# Mutating a minibinder against an EthD domain

Target, an EthD domain-containing protein from Xanthomonadales: MIRLNILYPNTPGTRFDIDYYLATHMPMAKRLFGDVLKEVTLEYGMAGVEPGSPPAYIMSCHMRFESIEAFMDAWSQIGEQLGGDIPNYTDAAPLIQFSRIVPFD

Starting binder, a 91-residue minibinder: MPKLRRTFRVGDRTYTATMRSVPRFGPNPNQQLIFLVLEDEDGVTDYAFLADDVEFPVSELEAAEAGDEEAFRRLAERVFRRVRRRLEREQ

Here is the predicted structure of the unmutated complex.
Amino acid sequence: MIRLNILYPNTPGTRFDIDYYLATHMPMAKRLFGDVLKEVTLEYGMAGVEPGSPPAYIMSCHMRFESIEAFMDAWSQIGEQLGGDIPNYTDAAPLIQFSRIVPFD
Amino acid sequence: MPKLRRTFRVGDRTYTATMRSVPRFGPNPNQQLIFLVLEDEDGVTDYAFLADDVEFPVSELEAAEAGDEEAFRRLAERVFRRVRRRLEREQ
């Protein structure tokens, strides 16, 4: 099991259309990935930890897949459509990584 | 999108390398990334995105990333040769 982490930095002047993201982009992602996408968690930035500071990220998306290869098989078919939709909701350059899920009790 | 596989017998073990193009992550999906998977008889042992390297021309990587299938094939031959050499050293 792996996670794809997509973090949208909160750089001053960045546009992020949350209504489009939640109403259009993420439903499309869920539809296009189908059963390959096992889980999605979305996190909307609240605040930084210093008093009065803004959050470091506007939005964080965490998607779970069985493996990197399962993700890449899907992405090869849907990535142009899904990635091409990004300018419709943000001009941010998202930070993207794969993460291994580490069990912790 | 291009995808090439090569199977190697190194010693008495079998390895498979798969090289593929995928859309670049983020807002510029018209560009591609070149992704390499290495498997042995027990499953996937390594993943890597190809990056600039002294062992292949930067222009060939850039052409493959732009969708040039002939550049992709030439790059794949260089990569598969390097993978086999690495596996032979690890014997």

The site combined the target's helical residues from Ile68 to Pro87, loop residues Thr90 to Pro94, and strand residues Leu4, Ile96 and Phe98. Initially, the binder's Val22, Phe35, Tyr47 and Phe49 covered the target's Ile68 and Met72, and its Arg20 paired with the target's Asp73. The binder's Pro23 and the following loop, carrying Phe25, Pro27 and Pro29, reached across the target's Phe71 and Trp75 toward Ile86.

Nothing here was measured: all structures and binding effects were computational predictions. Each variant was built from, and compared with, the working design, meaning the best one so far. Mutations always refer to the binder.

## The sheet and the loop around Met72 and Trp75

Given Gln32Gly and Phe35His, the binder was predicted to bind the target worse. The variant had no reliable placement on the target. Gln32 had made no lasting contact, but Phe35 had covered the target's Ile68 and Met72. A polar histidine may have suited that greasy surface poorly, or glycine may have loosened the strand.

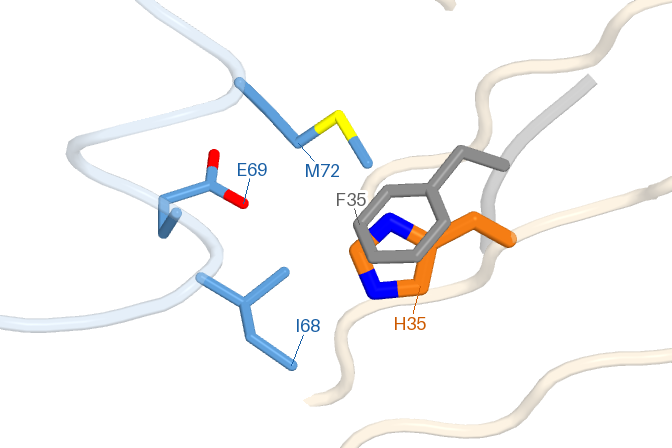
Phe35His, laid onto the earlier design's pose, near target Ile68, Glu69 and Met72, with the old side chain gray, the new one orange and target residues blue. Each close-up shows one of several predicted models, with close polar atoms joined by dashes; the description keeps to bonds found in a majority of the models.

With Pro23Arg, Pro27Ser and Tyr47Lys, predicted binding went down, and the pose became uncertain. Pro23 had lain against the target's Trp75, Gly79 and Glu80, its backbone hydrogen-bonded to Trp75. Pro27 had touched the target's Ile86, and Tyr47 its Ile68. Putting polar side chains at all these largely nonpolar contacts plausibly cost too much.

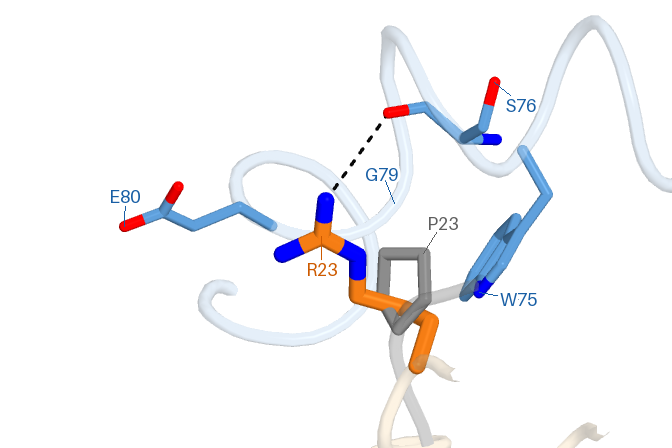
Pro23Arg beside target Trp75, Ser76, Gly79 and Glu80.

The Pro23Met and Pro27Ile variant, modelled with the target, seemed a weaker binder. Both replacements were hydrophobic, yet no dependable complex emerged. Proline restricts the backbone, so shape may have mattered as much as greasiness here.

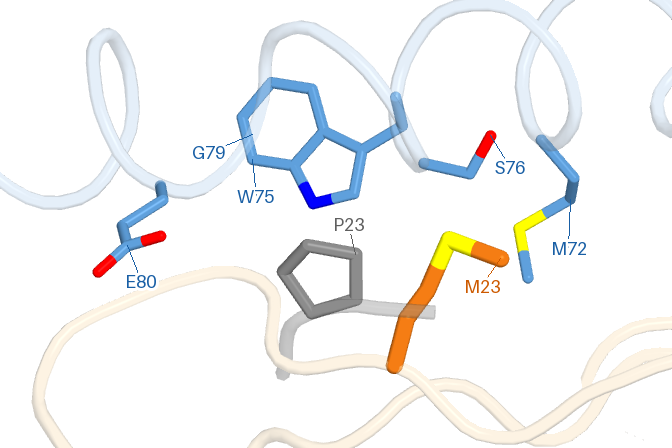
Pro23Met beside target Met72, Trp75, Ser76, Gly79 and Glu80.

Carrying Phe25Ile and Val37Met, the binder was expected to attach more firmly. Ile25 kept phenylalanine's contacts with the target's Phe71, Met72 and Trp75 and added Ile96 and Phe98, suggesting that an aliphatic chain fitted this hydrophobic pocket better. Met37 rested against the target's Glu69, which valine had only grazed. Elsewhere, Arg20 gained a hydrogen bond to the target's Ser76 and Pro27 reached its Pro94, while Pro23 left Gly79 and Glu80. Both mutations entered the working design.

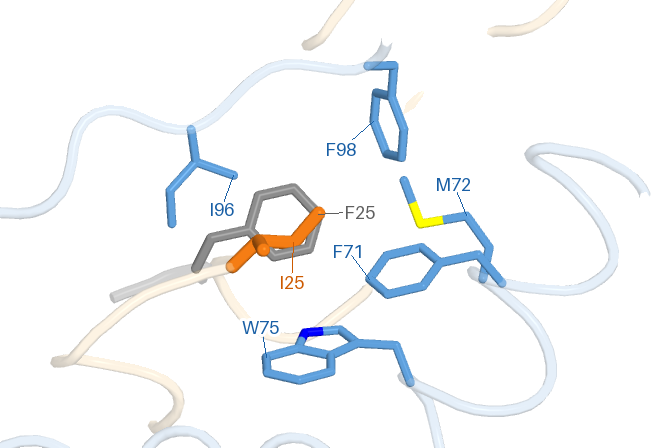
Phe25Ile among target Phe71, Met72, Trp75, Ile96 and Phe98.

Once Ile25Phe and Phe35Val were made, the modelled grip was looser than the working design's. The restored phenylalanine met only the target's Phe71 and Trp75, and the small Val35 lost Ile68 and scarcely reached Met72. Pro27 also came away from the target's Ile86 and Pro94, and Arg20 lost its bond to Ser76.

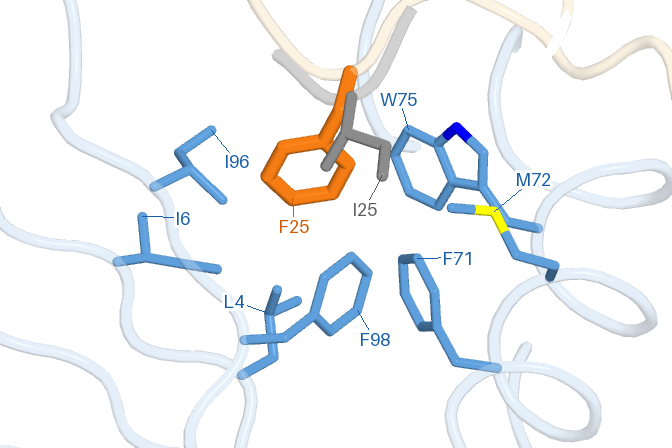
Ile25Phe among target Leu4, Phe71, Met72, Trp75, Ile96 and Phe98.

All told, the variant with Ile25Phe and Gln32Gly was predicted to bind more weakly. Phe25 missed the target's Met72 and Phe98, and Gly32 gave up a faint touch on Glu80. The same Pro27 and Arg20 contacts disappeared, this time with Phe35 intact, which suggested that the ring at position 25 was shifting the loop.

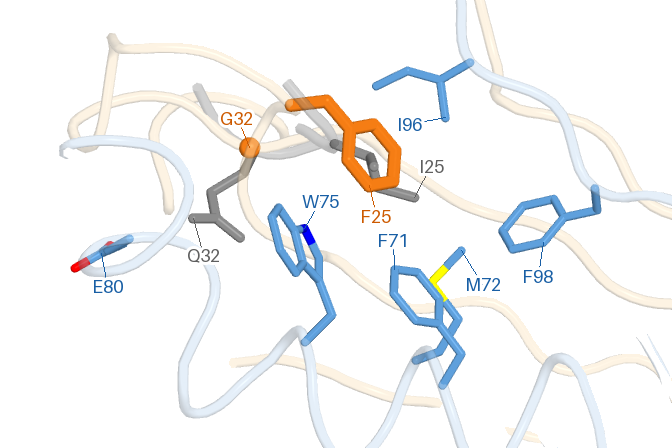
Ile25Phe and Gln32Gly with target Phe71, Met72, Trp75, Glu80, Ile96 and Phe98.

Given Pro23Val and Phe35Trp, the binder seemed likely to bind far worse, and it could not be placed with confidence. Valine removed the proline ring beside the target's Trp75 and Ser76, while tryptophan may have been too bulky over Ile68 and Met72. Either could have been responsible.

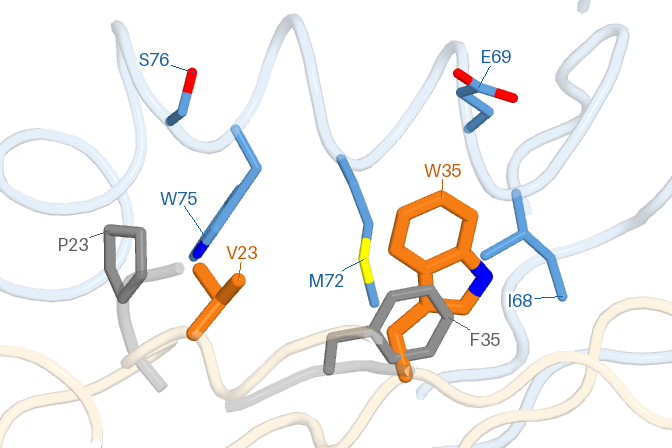
Pro23Val and Phe35Trp near target Ile68, Glu69, Met72, Trp75 and Ser76.

With Arg20Met, Ile25Met and Pro29Ala, predicted binding went up. Met20 kept arginine's contact with the target's Met72 but gave up salt bridges to Glu69 and Asp73 and the hydrogen bond to Ser76. Met25 lost Met72 while holding Phe71, Trp75, Ile96 and Phe98. Ala29 touched only the target's Gly83, where proline had also met Gly79, Glu80 and Gly84. These mostly lost contacts did not explain the gain, although a flexible methionine may have settled more comfortably into the pocket. All three mutations were carried forward.

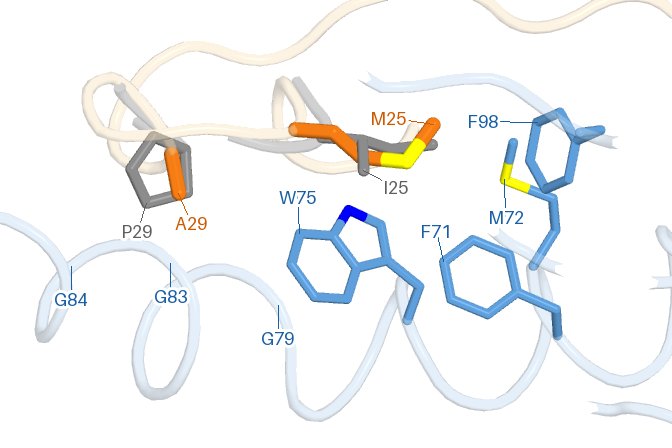
Ile25Met and Pro29Ala with target Phe71, Met72, Trp75, Gly79, Gly83, Gly84 and Phe98.

## The acidic edge and the loop contacts

In the model, the Arg5Lys and Pro23Phe variant appeared a much weaker binder, with no trustworthy pose. Arg5 had formed a salt bridge with the target's Glu69, and lysine preserved the charge. The likelier cause was the large ring replacing Pro23, close against the target's helix from Trp75 to Glu80.

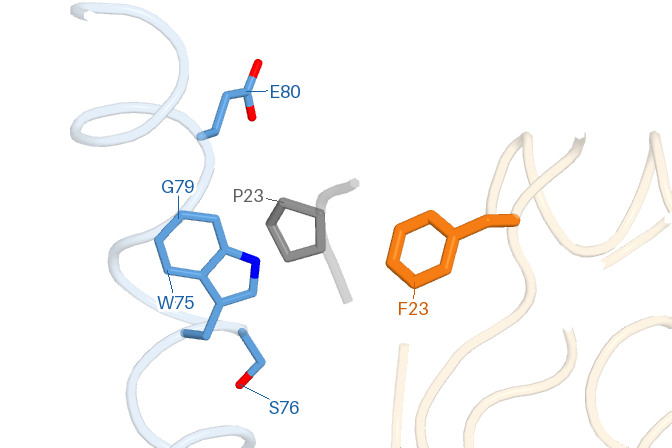
Pro23Phe, laid onto the earlier design's pose, beside target Trp75, Ser76, Gly79 and Glu80.

Carrying Arg5His, Met20Val and Pro27Met, the binder was expected to attach far less firmly. Its position was unresolved, so only the old contacts offered clues. A mostly neutral histidine would hardly replace the salt bridge to the target's Glu69, valine might fall short of Met72, and methionine removed the rigid ring beside Ile86 and Pro94.

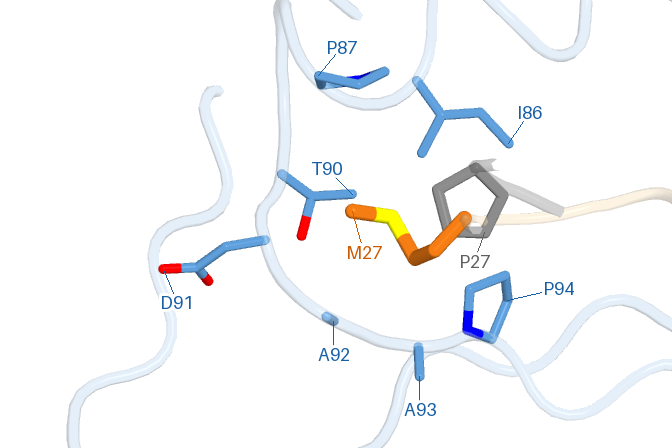
Pro27Met near target Ile86, Pro87 and the loop from Thr90 to Pro94.

Once Met1Val and Met37Arg were made, the predicted grip became much looser. Val1 still touched the target's Ser76, and Arg37 even added a salt bridge to Glu69. However, Phe35 lost the target's Ile68 and Pro27 lost its Ile86. The new charge pair may have come at the expense of more valuable hydrophobic packing.

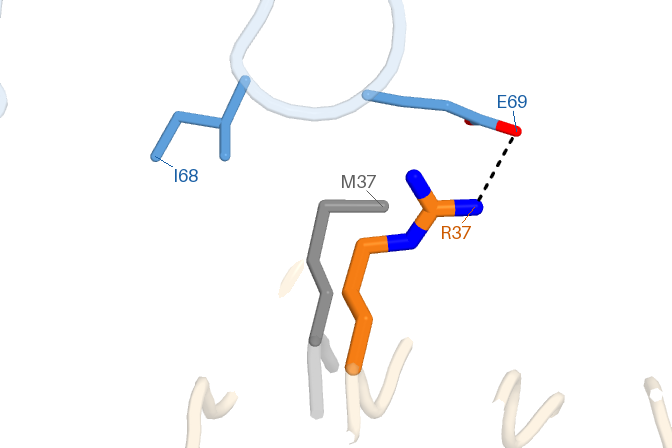
Met37Arg beside target Ile68 and Glu69.

Overall, the Lys3Arg, Ala29Pro and Gln31His variant was computed to bind far more weakly. Lys3 had bridged the target's Glu69 and Asp73, whereas arginine held only Asp73. Pro29 regained the target's Glu80 and Gly84, but Pro27 again left Ile86, perhaps because the loop stiffened in a less suitable shape. Position 31 made no persistent contact before or after.

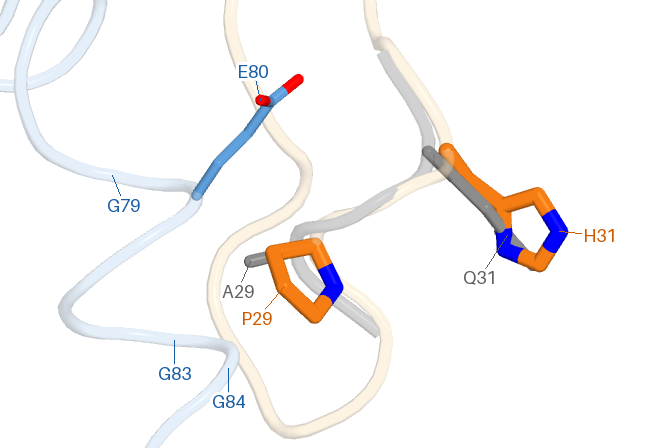
Ala29Pro and Gln31His near target Gly79, Glu80, Gly83 and Gly84.

Given Pro23Gln and Pro27Met, the binder was predicted to bind much worse. As before, removing both prolines left no convincing pose, possibly because the more flexible chain no longer lined up with the target's Trp75, Ile86 and Pro94.

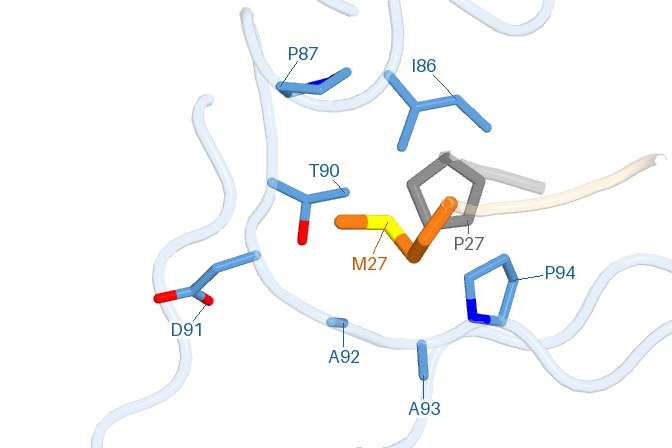
Pro27Met with target Ile86, Pro87 and residues Thr90 to Pro94.

With Met1His and Lys3Tyr, computed binding fell. His1 stayed against the target's Ser76 and added a hydrogen bond to its backbone, but Tyr3 found no steady partner. Losing lysine's salt bridges to the target's Glu69 and Asp73 probably outweighed the new bond.

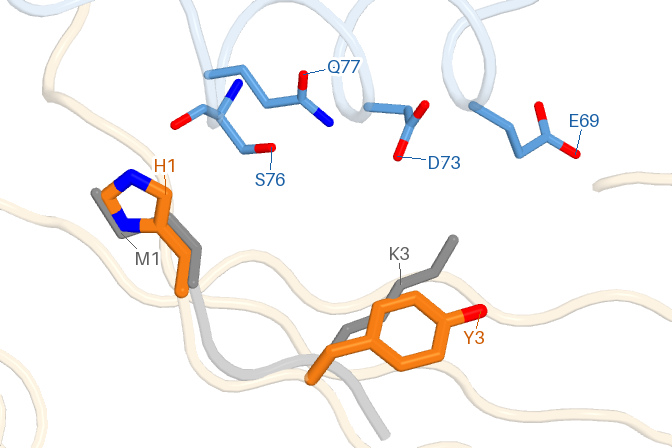
Met1His and Lys3Tyr near target Glu69, Asp73, Ser76 and Gln77.

Modelled in complex, the Lys3Glu, Arg24Tyr and Met25Phe variant seemed a far weaker binder and lacked a credible pose. Glu3 put a negative charge where lysine had paired with the target's Glu69 and Asp73, and Phe25 brought back the ring that had reached less of the pocket. Arg24 had only brushed the target's Trp75, so its part was unclear.

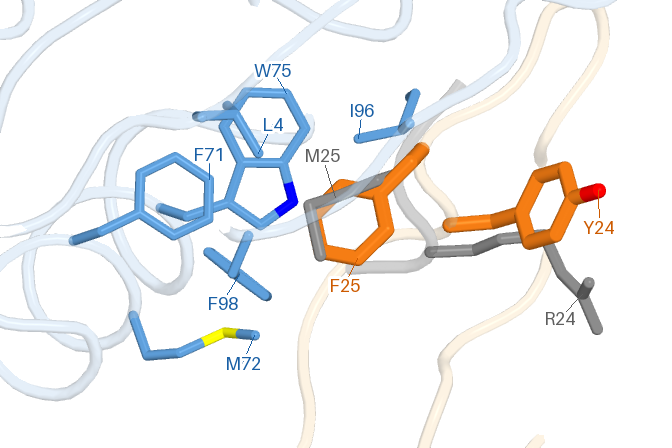
Met25Phe and Arg24Tyr near target Leu4, Phe71, Met72, Trp75, Ile96 and Phe98.

## The rim from Ile68 to Ala92

Carrying Tyr47Leu and Arg73Glu, the binder was expected to hold on more firmly. Leu47 kept tyrosine's contact with the target's Ile68 but released Phe98, which the binder's Phe49 picked up, while Met25 regained the target's Met72. The smaller side chain may have let its neighbours settle closer. The binder's helical position 73 had no regular target contact in either form, though an indirect effect remained possible. Both mutations joined the working design.

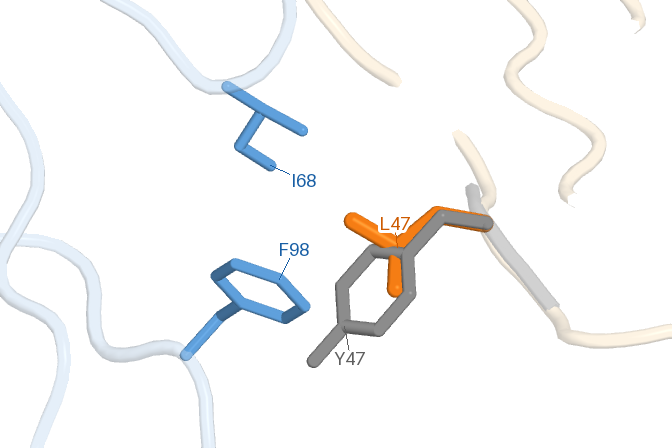
Tyr47Leu beside target Ile68 and Phe98.

Once Arg24Tyr and Glu39Arg were made, the modelled grip was far looser than the working design's. Glu39 had sat near the like-charged Glu69 of the target, but arginine formed no salt bridge in its place. Tyr24 only skimmed the target's Trp75, as arginine had, and Pro27 lost Pro94. These small changes did not account for so large a drop.

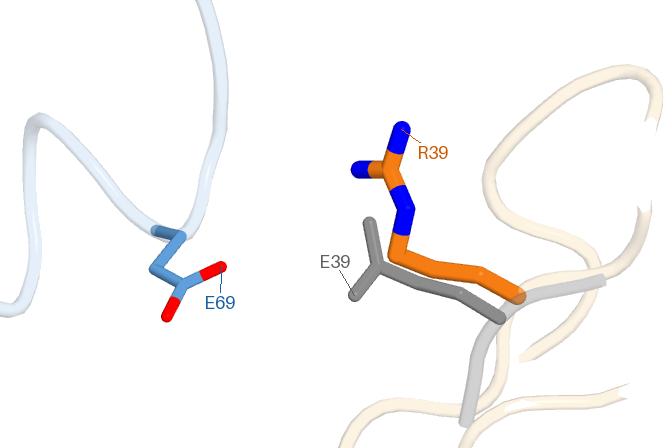
Glu39Arg near target Glu69.

Taken together, Arg5Lys, Pro27His and Gln32His were predicted to strengthen binding. Lys5 preserved the salt bridge to the target's Glu69. His27 kept Ile86, exchanged Pro94 for Pro87 and hydrogen-bonded to the backbone of the target's Ala92. His32 leaned on and hydrogen-bonded to the target's Glu80, where glutamine had made no stable contact. Histidine offers both a flat face and polar nitrogens, which plausibly suited this mixed rim and offset Met25 leaving Met72 and Phe49 leaving Phe98. All three mutations were kept.

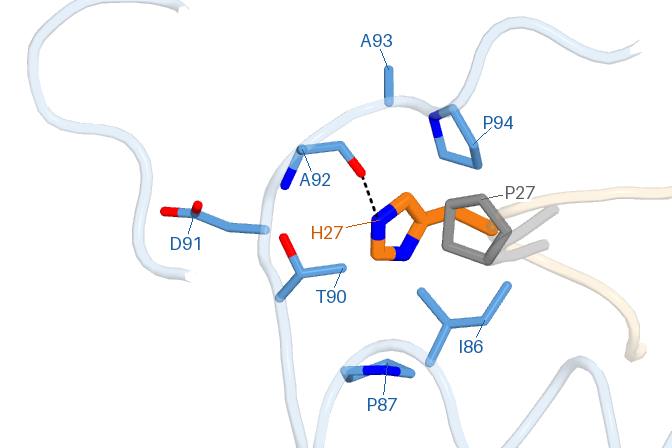
Pro27His beside target Ile86, Pro87 and the loop from Thr90 to Pro94, including Ala92.

Given Arg24Ile, Ala29Tyr and Glu39Leu, the binder was expected to bind far worse, and its placement became unreliable. Ala29 had sat against the target's Gly83, where tyrosine may have found no room. The other mutations removed a slight touch on the target's Trp75 and a like charge near its Glu69, but their effects could not be separated.

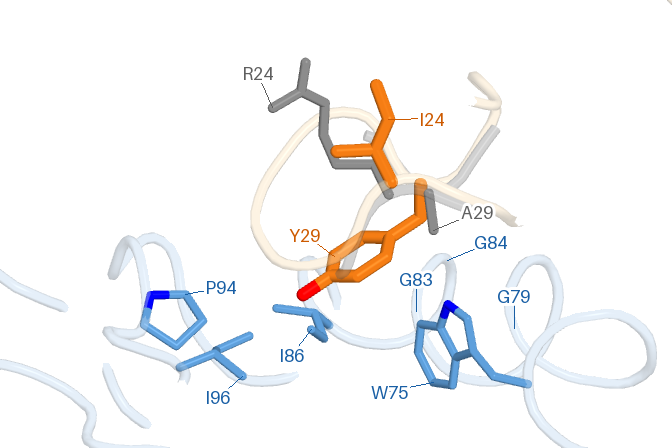
Ala29Tyr and Arg24Ile near target Trp75, Gly79, Gly83, Gly84, Ile86, Pro94 and Ile96.

## The whole interface

The best design overall carried Arg5Lys, Arg20Met, Phe25Met, Pro27His, Pro29Ala, Gln32His, Val37Met, Tyr47Leu and Arg73Glu. It was predicted to bind far better than the starting binder, with a confidently modelled interface.

Final binder: MPKLKRTFRVGDRTYTATMMSVPRMGHNANQHLIFLMLEDEDGVTDLAFLADDVEFPVSELEAAEAGDEEAFERLAERVFRRVRRRLEREQ

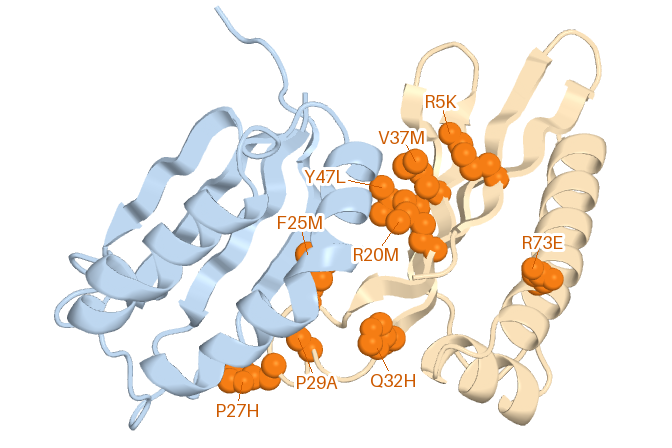
The final complex, with the target pale blue, the binder pale orange and side chains that differ from the start as orange spheres.

Mutations always came in groups, so preferences at single positions remained inferences. At the centre, the predictions favored methionine or isoleucine over phenylalanine at binder position 25, in the pocket formed by the target's Phe71, Trp75, Ile96 and Phe98. They also favored keeping Pro23 against the target's Trp75, and covering its Ile68 and Met72 with the binder's Met20, Val22, Phe35, Met37, Leu47 and Phe49.

Around that core, the predictions favored lysines at binder positions 3 and 5, facing the target's acidic Glu69 and Asp73. They favored histidines at 27 and 32, hydrogen-bonding to the target's Ala92 backbone and Glu80, and a small alanine at 29 against its Gly83.

The changes to avoid, by the same predictions, were replacing Pro23, Phe35 or Lys3, placing bulk at position 29, and pulling position 27 away from the target's Ile86. An extra salt bridge or hydrogen bond did not guarantee better predicted binding when established contacts were lost alongside it.